Scientist: The target is a DUF4253 domain-containing protein from Actinomycetes.

Target sequence: MGWQGPVNHHPPSPLSAMLRSWEDRFGVRVVRVGFDTLDVSVAAPPVTEEHALHVAAEHFAFCPDNVQQGPETLREYAKAIQGGNSWSFWWD

Starting minibinder: SKKEALEEFFETLEIVLDVLLPFFGPMSNVSKEKMEELLKEARENPEKAEELFKYLKENFGKRAHKYIDFEEKEFREIMALN

Predicted structure:
Amino acid sequence: MGWQGPVNHHPPSPLSAMLRSWEDRFGVRVVRVGFDTLDVSVAAPPVTEEHALHVAAEHFAFCPDNVQQGPETLREYAKAIQGGNSWSFWWD
Amino acid sequence: SKKEALEEFFETLEIVLDVLLPFFGPMSNVSKEKMEELLKEARENPEKAEELFKYLKENFGKRAHKYIDFEEKEFREIMALN
């Protein structure tokens, strides 16, 4: 499916604003878009526990199902993404 | 320990709220100053966290409720420890 739609007069969605921020901060690039999934590469991931926890909170807002249907706590989610070069998202 | 678990919980909660506020906040009635005040009070006396959760649910709007509920569930599990 093409992404060549006309320029929209409405502001970007919170989801696309978050992706733009991640591109700027972590070198995130979209690798694959599925019907209900998104896979990205991460060139410069968060490497400290504190930074990874902040990014985990952003993942929570972006894709709550990753956190709510995965690890028991956000801190556990943060450990799974710390230093990681790939993020995968799934919306139920 | 329960004390350590609560400290980690509130550190995490502060981060979550800082992310949620700009994400959901443009149309919310949340005052950052009031939120931070309630968070500080809850850190000093965890039984006061119910006031924080009530304020957040009343003022963030319904879209944020699932996020607040997720954190509140963890809080209640910690408070149930001996």

All structures here are modeled, so every effect on binding is a prediction rather than a measurement.

What does L20Y do in the binder's first helix?

Colleague: Predicted affinity falls, so the starting design remains the reference. Leucine rests against the target's A61, whereas tyrosine only grazes A57 and F60. The binder shifts its other contacts too: T12 trades the target's L74 for L53, V19 reaches H54, and E11 loses its salt bridge to R75. The larger, polar-tipped ring may fit this spot poorly.

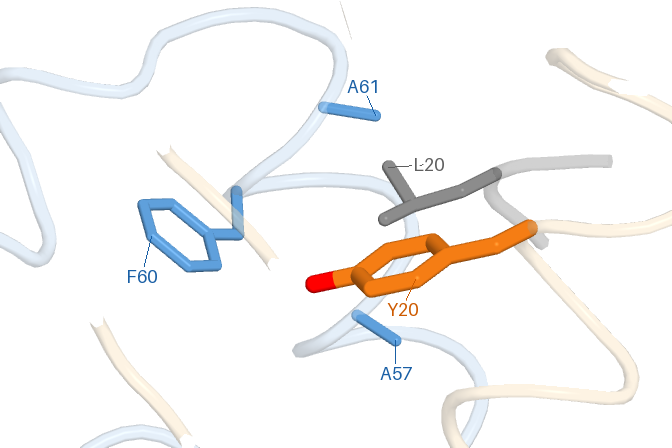
L20Y near target A57, F60 and A61, with the old side chain gray, the new one orange and target residues blue. In every panel, a dashed line is a polar contact in that particular model; only those that persist from model to model count as bonds in the text.

Scientist: Suppose L20Y comes with V19L and F23Y, in the same helix.

Colleague: That mutant is far inferior by the score. In the reference, V19 lies against the target's A57 and E58, and F23 against P14, M18 and A61. With all three side chains enlarged, no reliable bound arrangement emerges. Crowding is plausible, but I can't divide the blame.

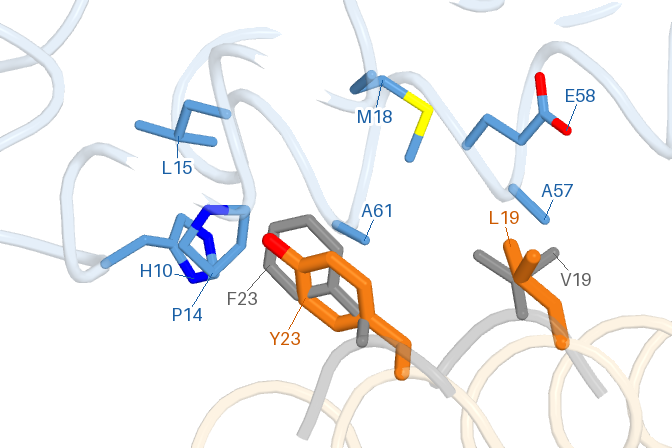
F23Y and V19L with target H10, P14, L15, M18, A57, E58 and A61.

Scientist: How about F23E alone?

Colleague: It is predicted to diminish binding. Phenylalanine spans the target's P14, M18 and A61, while glutamate just brushes P14. The binder's T12 picks up L53, but a charged group is probably a poor substitute for a ring on such a nonpolar patch.

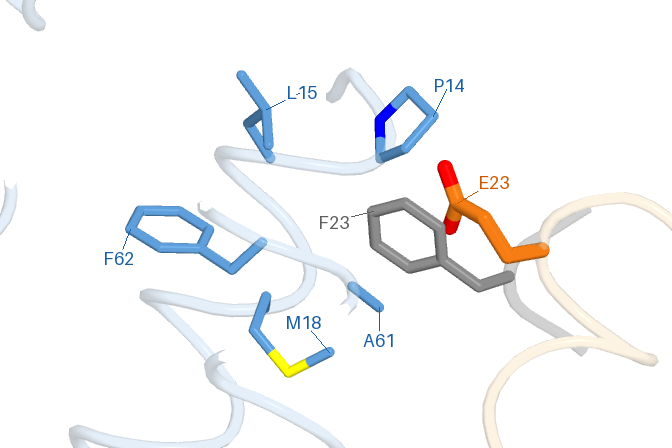
F23E with target P14, L15, M18, A61 and F62.

Scientist: What happens with T12D and V19T in helix 1, plus Y67E in helix 4?

Colleague: The predicted effect is negative. T12 touches the target's L74 and hydrogen-bonds to R75; aspartate gives up L74 and forms a salt bridge with R75, as the binder's E8 now does too. T19 keeps valine's partners. Y67 lies against the target's F60, A61 and P64 and hydrogen-bonds to the A61 backbone, but glutamate retains only F60 and P64. The binder's E74 also leaves T73. The added charge pairs apparently don't cover the losses, though no change is tested separately.

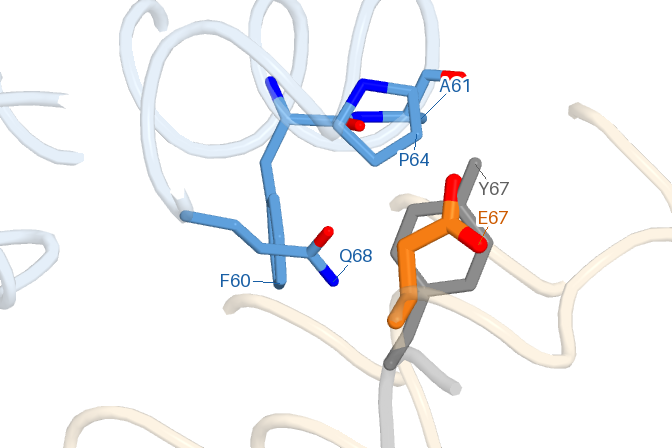
Y67E with target F60, A61, P64 and Q68.

Scientist: And K40E in helix 2, together with Y67Q and F75K in helix 4?

Colleague: Predicted affinity falls sharply, and the binder has no dependable placement. Of the three original residues, only Y67 holds steady contact with the target. Swapping the binder's nonpolar F75 for lysine might disturb its own fold, but this mutant can't tell us which change matters.

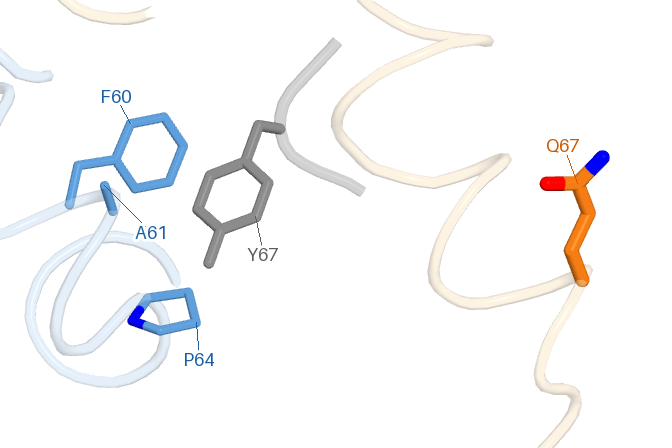
Y67Q with target F60, A61 and P64, the mutant laid onto the earlier design's pose.

Scientist: What does the single change V19Q give?

Colleague: It is predicted to be damaging. Glutamine touches the target's A57 and E58 just as valine does, so the contacts don't explain it. Perhaps a compact, nonpolar side chain settles there more easily than a long, polar one.

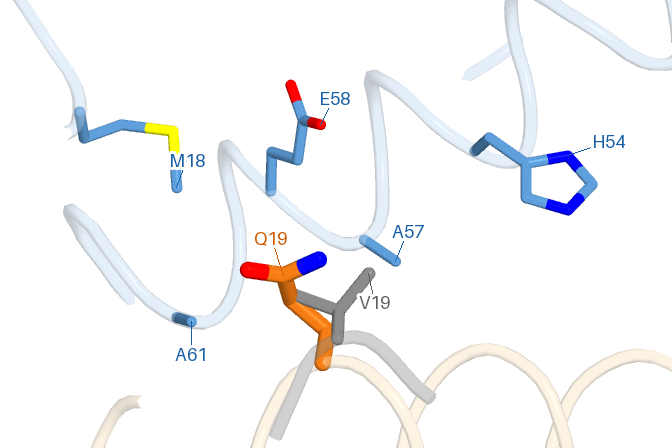
V19Q with target M18, H54, A57, E58 and A61.

Scientist: How does E8W fare, early in helix 1?

Colleague: It is inferior to the reference by the score. Glutamate lies against the target's R75, and with tryptophan that becomes a hydrogen bond involving backbone. The binder's F23, F24 and Y67 all gain contact with the target's H10, without a net benefit. Losing a negative charge beside arginine may be the cost.

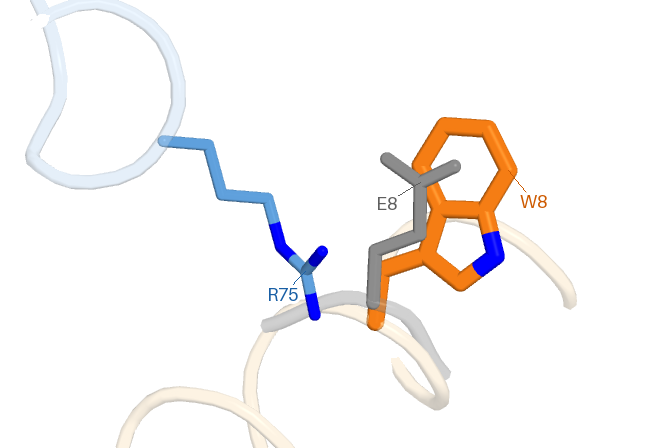
E8W with target R75.

Scientist: Take I15V and L20D in helix 1, with E74I in helix 4.

Colleague: Together they are predicted to diminish binding greatly. V15 keeps isoleucine's partners, the target's L53 and H54, and adds E50 and a backbone hydrogen bond with H54. I74 still touches T73. D20, however, loses A61 and finds no steady partner. Elsewhere in the binder, E11 loses its salt bridge, T12 moves from the target's L74 to L53, V19 moves from A57 to H54, and Y67 gains L74. I suspect the charge at position 20, though it isn't isolated here.

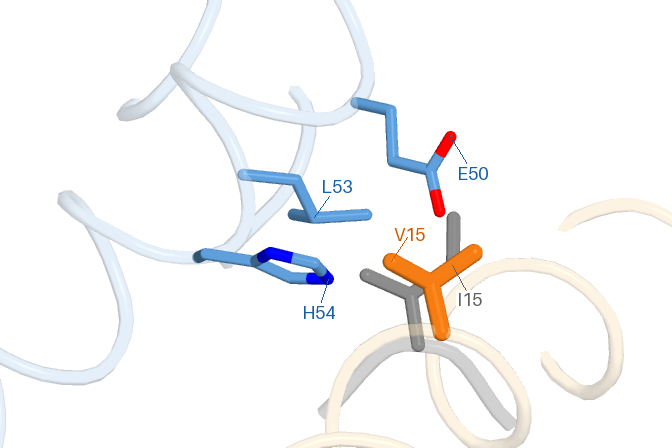
I15V with target E50, L53 and H54, the old binder laid onto the new pose.

Scientist: What about V19R and F23Y, combined with E71I in helix 4?

Colleague: The predicted effect is strongly negative, with no trustworthy pose to inspect. The binder's E71 only skims the target's F60 in the reference, while V19 and F23 sit firmly in the interface. Arginine's length or tyrosine's hydroxyl could be hard to accommodate, but either is a guess.

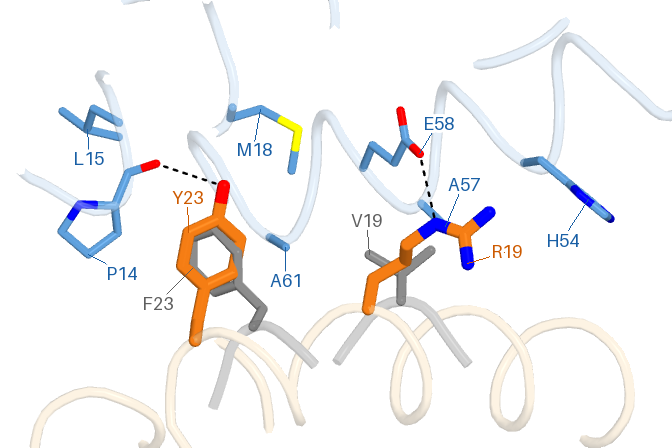
F23Y and V19R with target P14, L15, M18, H54, A57, E58 and A61.

Scientist: Methionine is nonpolar and flexible. How does V19M do?

Colleague: Predicted affinity drops. Methionine keeps the target's A57 and E58 and also reaches A61, so touching more residues is no guarantee of a better fit. Since glutamine also loses ground here, length may matter as well as polarity.

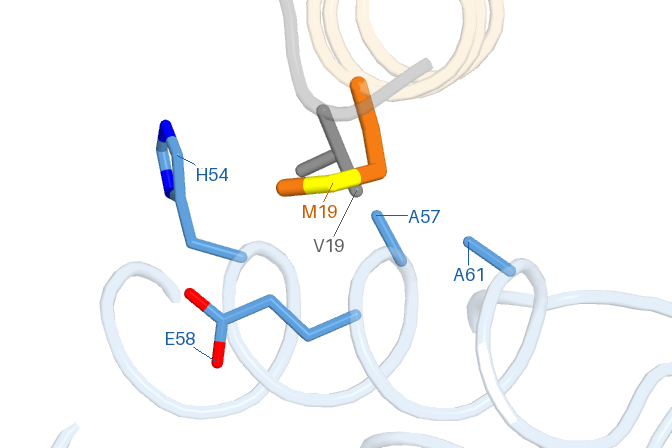
V19M with target H54, A57, E58 and A61.

Scientist: Over in helix 4, what is the effect of K66F?

Colleague: That change is predicted to be damaging. Lysine leans on the target's P64, and phenylalanine keeps that contact while adding Q68. Meanwhile the binder's E74 loses T73. The contacts offer no clear cause, though a flexible, charged residue may suit a spot near the target's acidic D65.

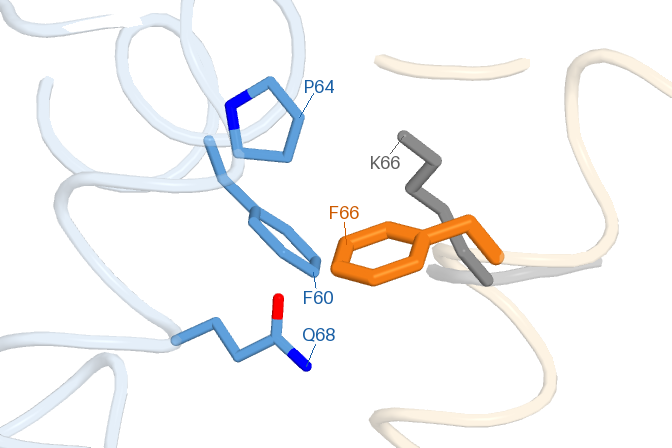
K66F with target F60, P64 and Q68.

Scientist: And L20E by itself?

Colleague: Predicted affinity falls steeply. Leucine's contact with the target's A61 disappears, and glutamate only brushes A57 and F60. Those nonpolar side chains offer nothing to compensate a charge. Along with the tyrosine and aspartate mutants, this suggests that position 20 needs a moderately sized hydrophobic residue.

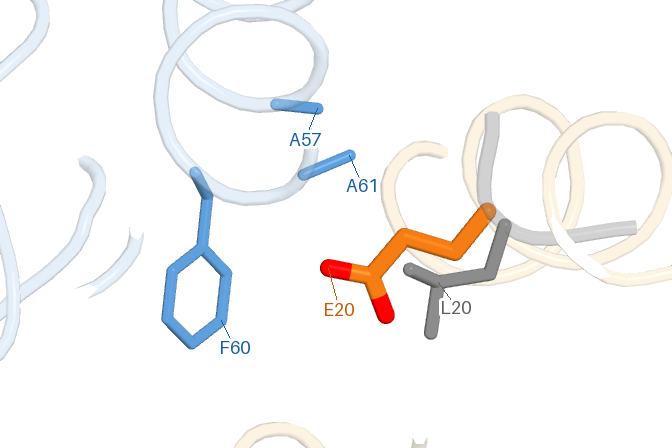
L20E with target A57, F60 and A61.

Scientist: What if position 19 carries a ring, as in V19F?

Colleague: By the score, it is much inferior. Phenylalanine adds the target's A61 to valine's A57 and E58, but the binder's F23, one turn along, loses M18. A rigid ring may nudge that neighbor out of place. Every substitution tested alone at 19 is larger than valine and does worse, which points to limited room.

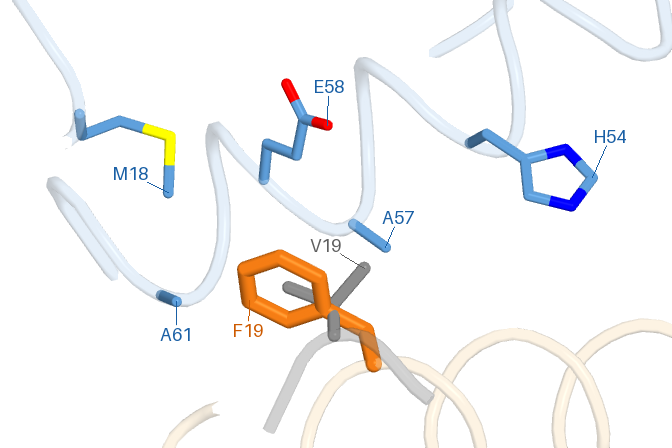
V19F with target M18, H54, A57, E58 and A61.

Scientist: How do E8R, E11Y and E71K work together?

Colleague: They are predicted to be very damaging, and no convincing complex forms. In the reference, the binder's E8 rests on the target's R75 and E11 makes a salt bridge with it. This mutant removes both acids and adds two positive charges, so an electrostatic mismatch is plausible, though the individual effects are unknown.

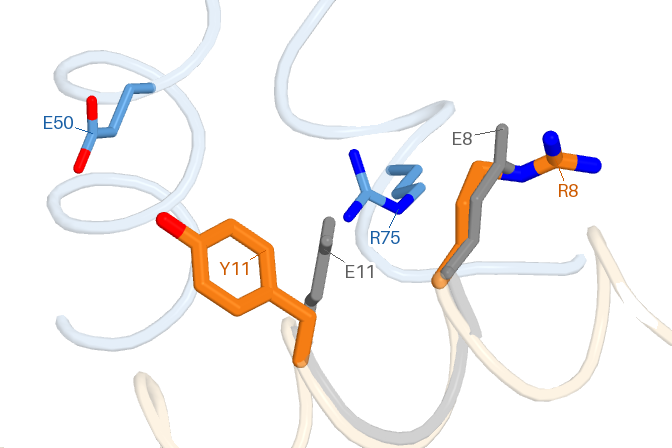
E11Y and E8R with target E50 and R75, the mutant laid onto the earlier design's pose.

Scientist: And E8R with Y67E and E71Q instead?

Colleague: The predicted effect is negative. R8 touches the target's R75 and makes a backbone hydrogen bond with it, but brings two positive charges close together. E67 keeps F60 and P64 while losing tyrosine's contact and hydrogen bond with A61. Q71 skims F60 much as glutamate does. Either the repulsion or the lost bond could contribute.

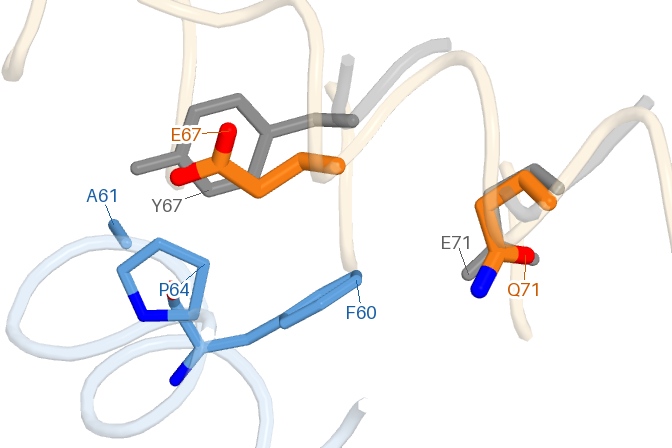
Y67E and E71Q with target F60, A61 and P64.

Scientist: What does P26G do, in the loop after helix 1?

Colleague: Predicted affinity rises, and this mutant becomes the reference. Neither proline nor glycine makes steady contact with the target, and the only difference at the interface is that the binder's E74 loses T73. The contacts don't account for the gain. Glycine allows backbone shapes that proline forbids, so the loop may settle more comfortably.

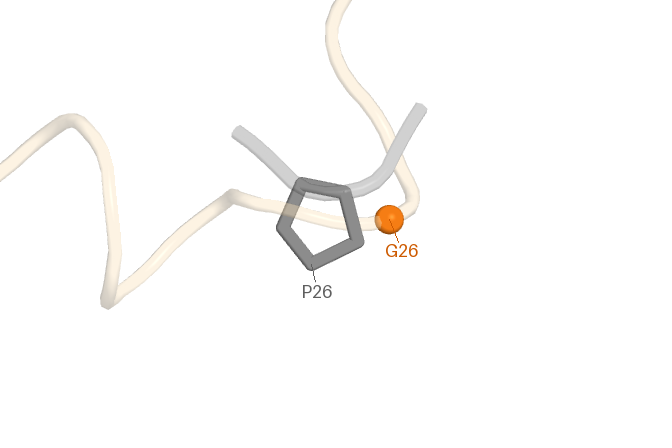
P26G, with no target residue close enough to be drawn.

Scientist: With G26 kept, what comes of V16F in helix 1, plus R63F and Y67Q in helix 4?

Colleague: The combination is predicted to boost binding and becomes the new reference. V16 touches only the target's F60, whereas phenylalanine covers A57, F60 and A61, plausibly filling spare nonpolar space. Q67 keeps F60 and P64, and although it no longer lies against A61, its amide hydrogen-bonds to the backbone of both F60 and A61. Position 63 has no steady target contact before or after. The binder also gains contacts from V19 to H54 and F23 to F62, and a salt bridge from K66 to D65. No single change can claim the credit, and Y67Q also appears in the much poorer mutant with K40E and F75K.

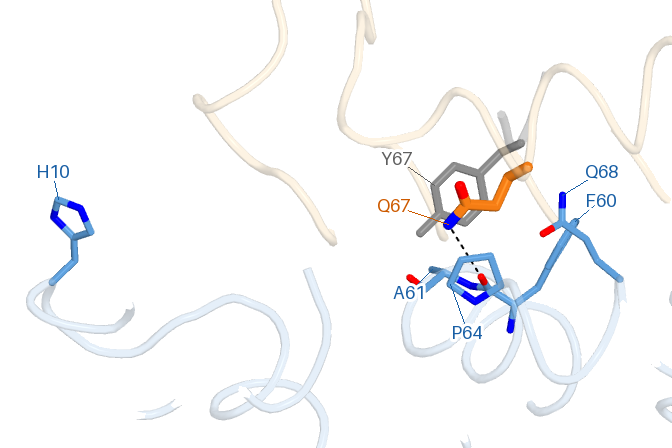
Y67Q with target H10, F60, A61, P64 and Q68.

Scientist: Which design is best overall?

Colleague: That one, carrying V16F, P26G, R63F and Y67Q. It is far superior to the start by the score, and its interface is modeled with confidence.

Final minibinder: SKKEALEEFFETLEIFLDVLLPFFGGMSNVSKEKMEELLKEARENPEKAEELFKYLKENFGKFAHKQIDFEEKEFREIMALN

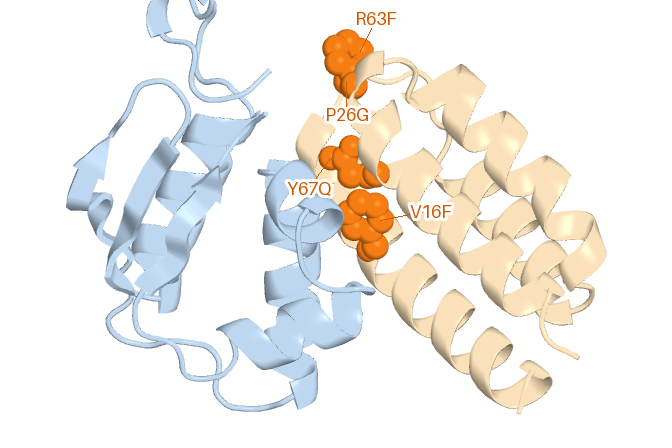
The whole final complex, with the target pale blue, the binder pale orange and side chains that differ from the start as orange spheres.

Scientist: So what does this target want from a binder?

Colleague: The predictions favor a nonpolar face on helix 1 with carefully matched sizes. The binder's I15 covers the target's L53 and H54, F16 spans A57, F60 and A61, and L20 meets A61. Position 19 does best as a small valine, and 23 as a phenylalanine against P14, M18, A61 and F62. Toward the start of that helix, they favor acidic E8 and E11 around the target's R75, with T12 hydrogen-bonding to it.

On helix 4, the best design pairs K66 with the target's D65, uses Q67 to bond with the backbone, and lays F70 against F60, V67 and Q68. Support for F16 and Q67 comes only as a package with F63, while glycine at loop position 26 helps by itself.

The predictions argue against larger residues at 19, acids at 20 or 23, tyrosine at 20, phenylalanine at 66, and removing the negative charges beside the target's R75.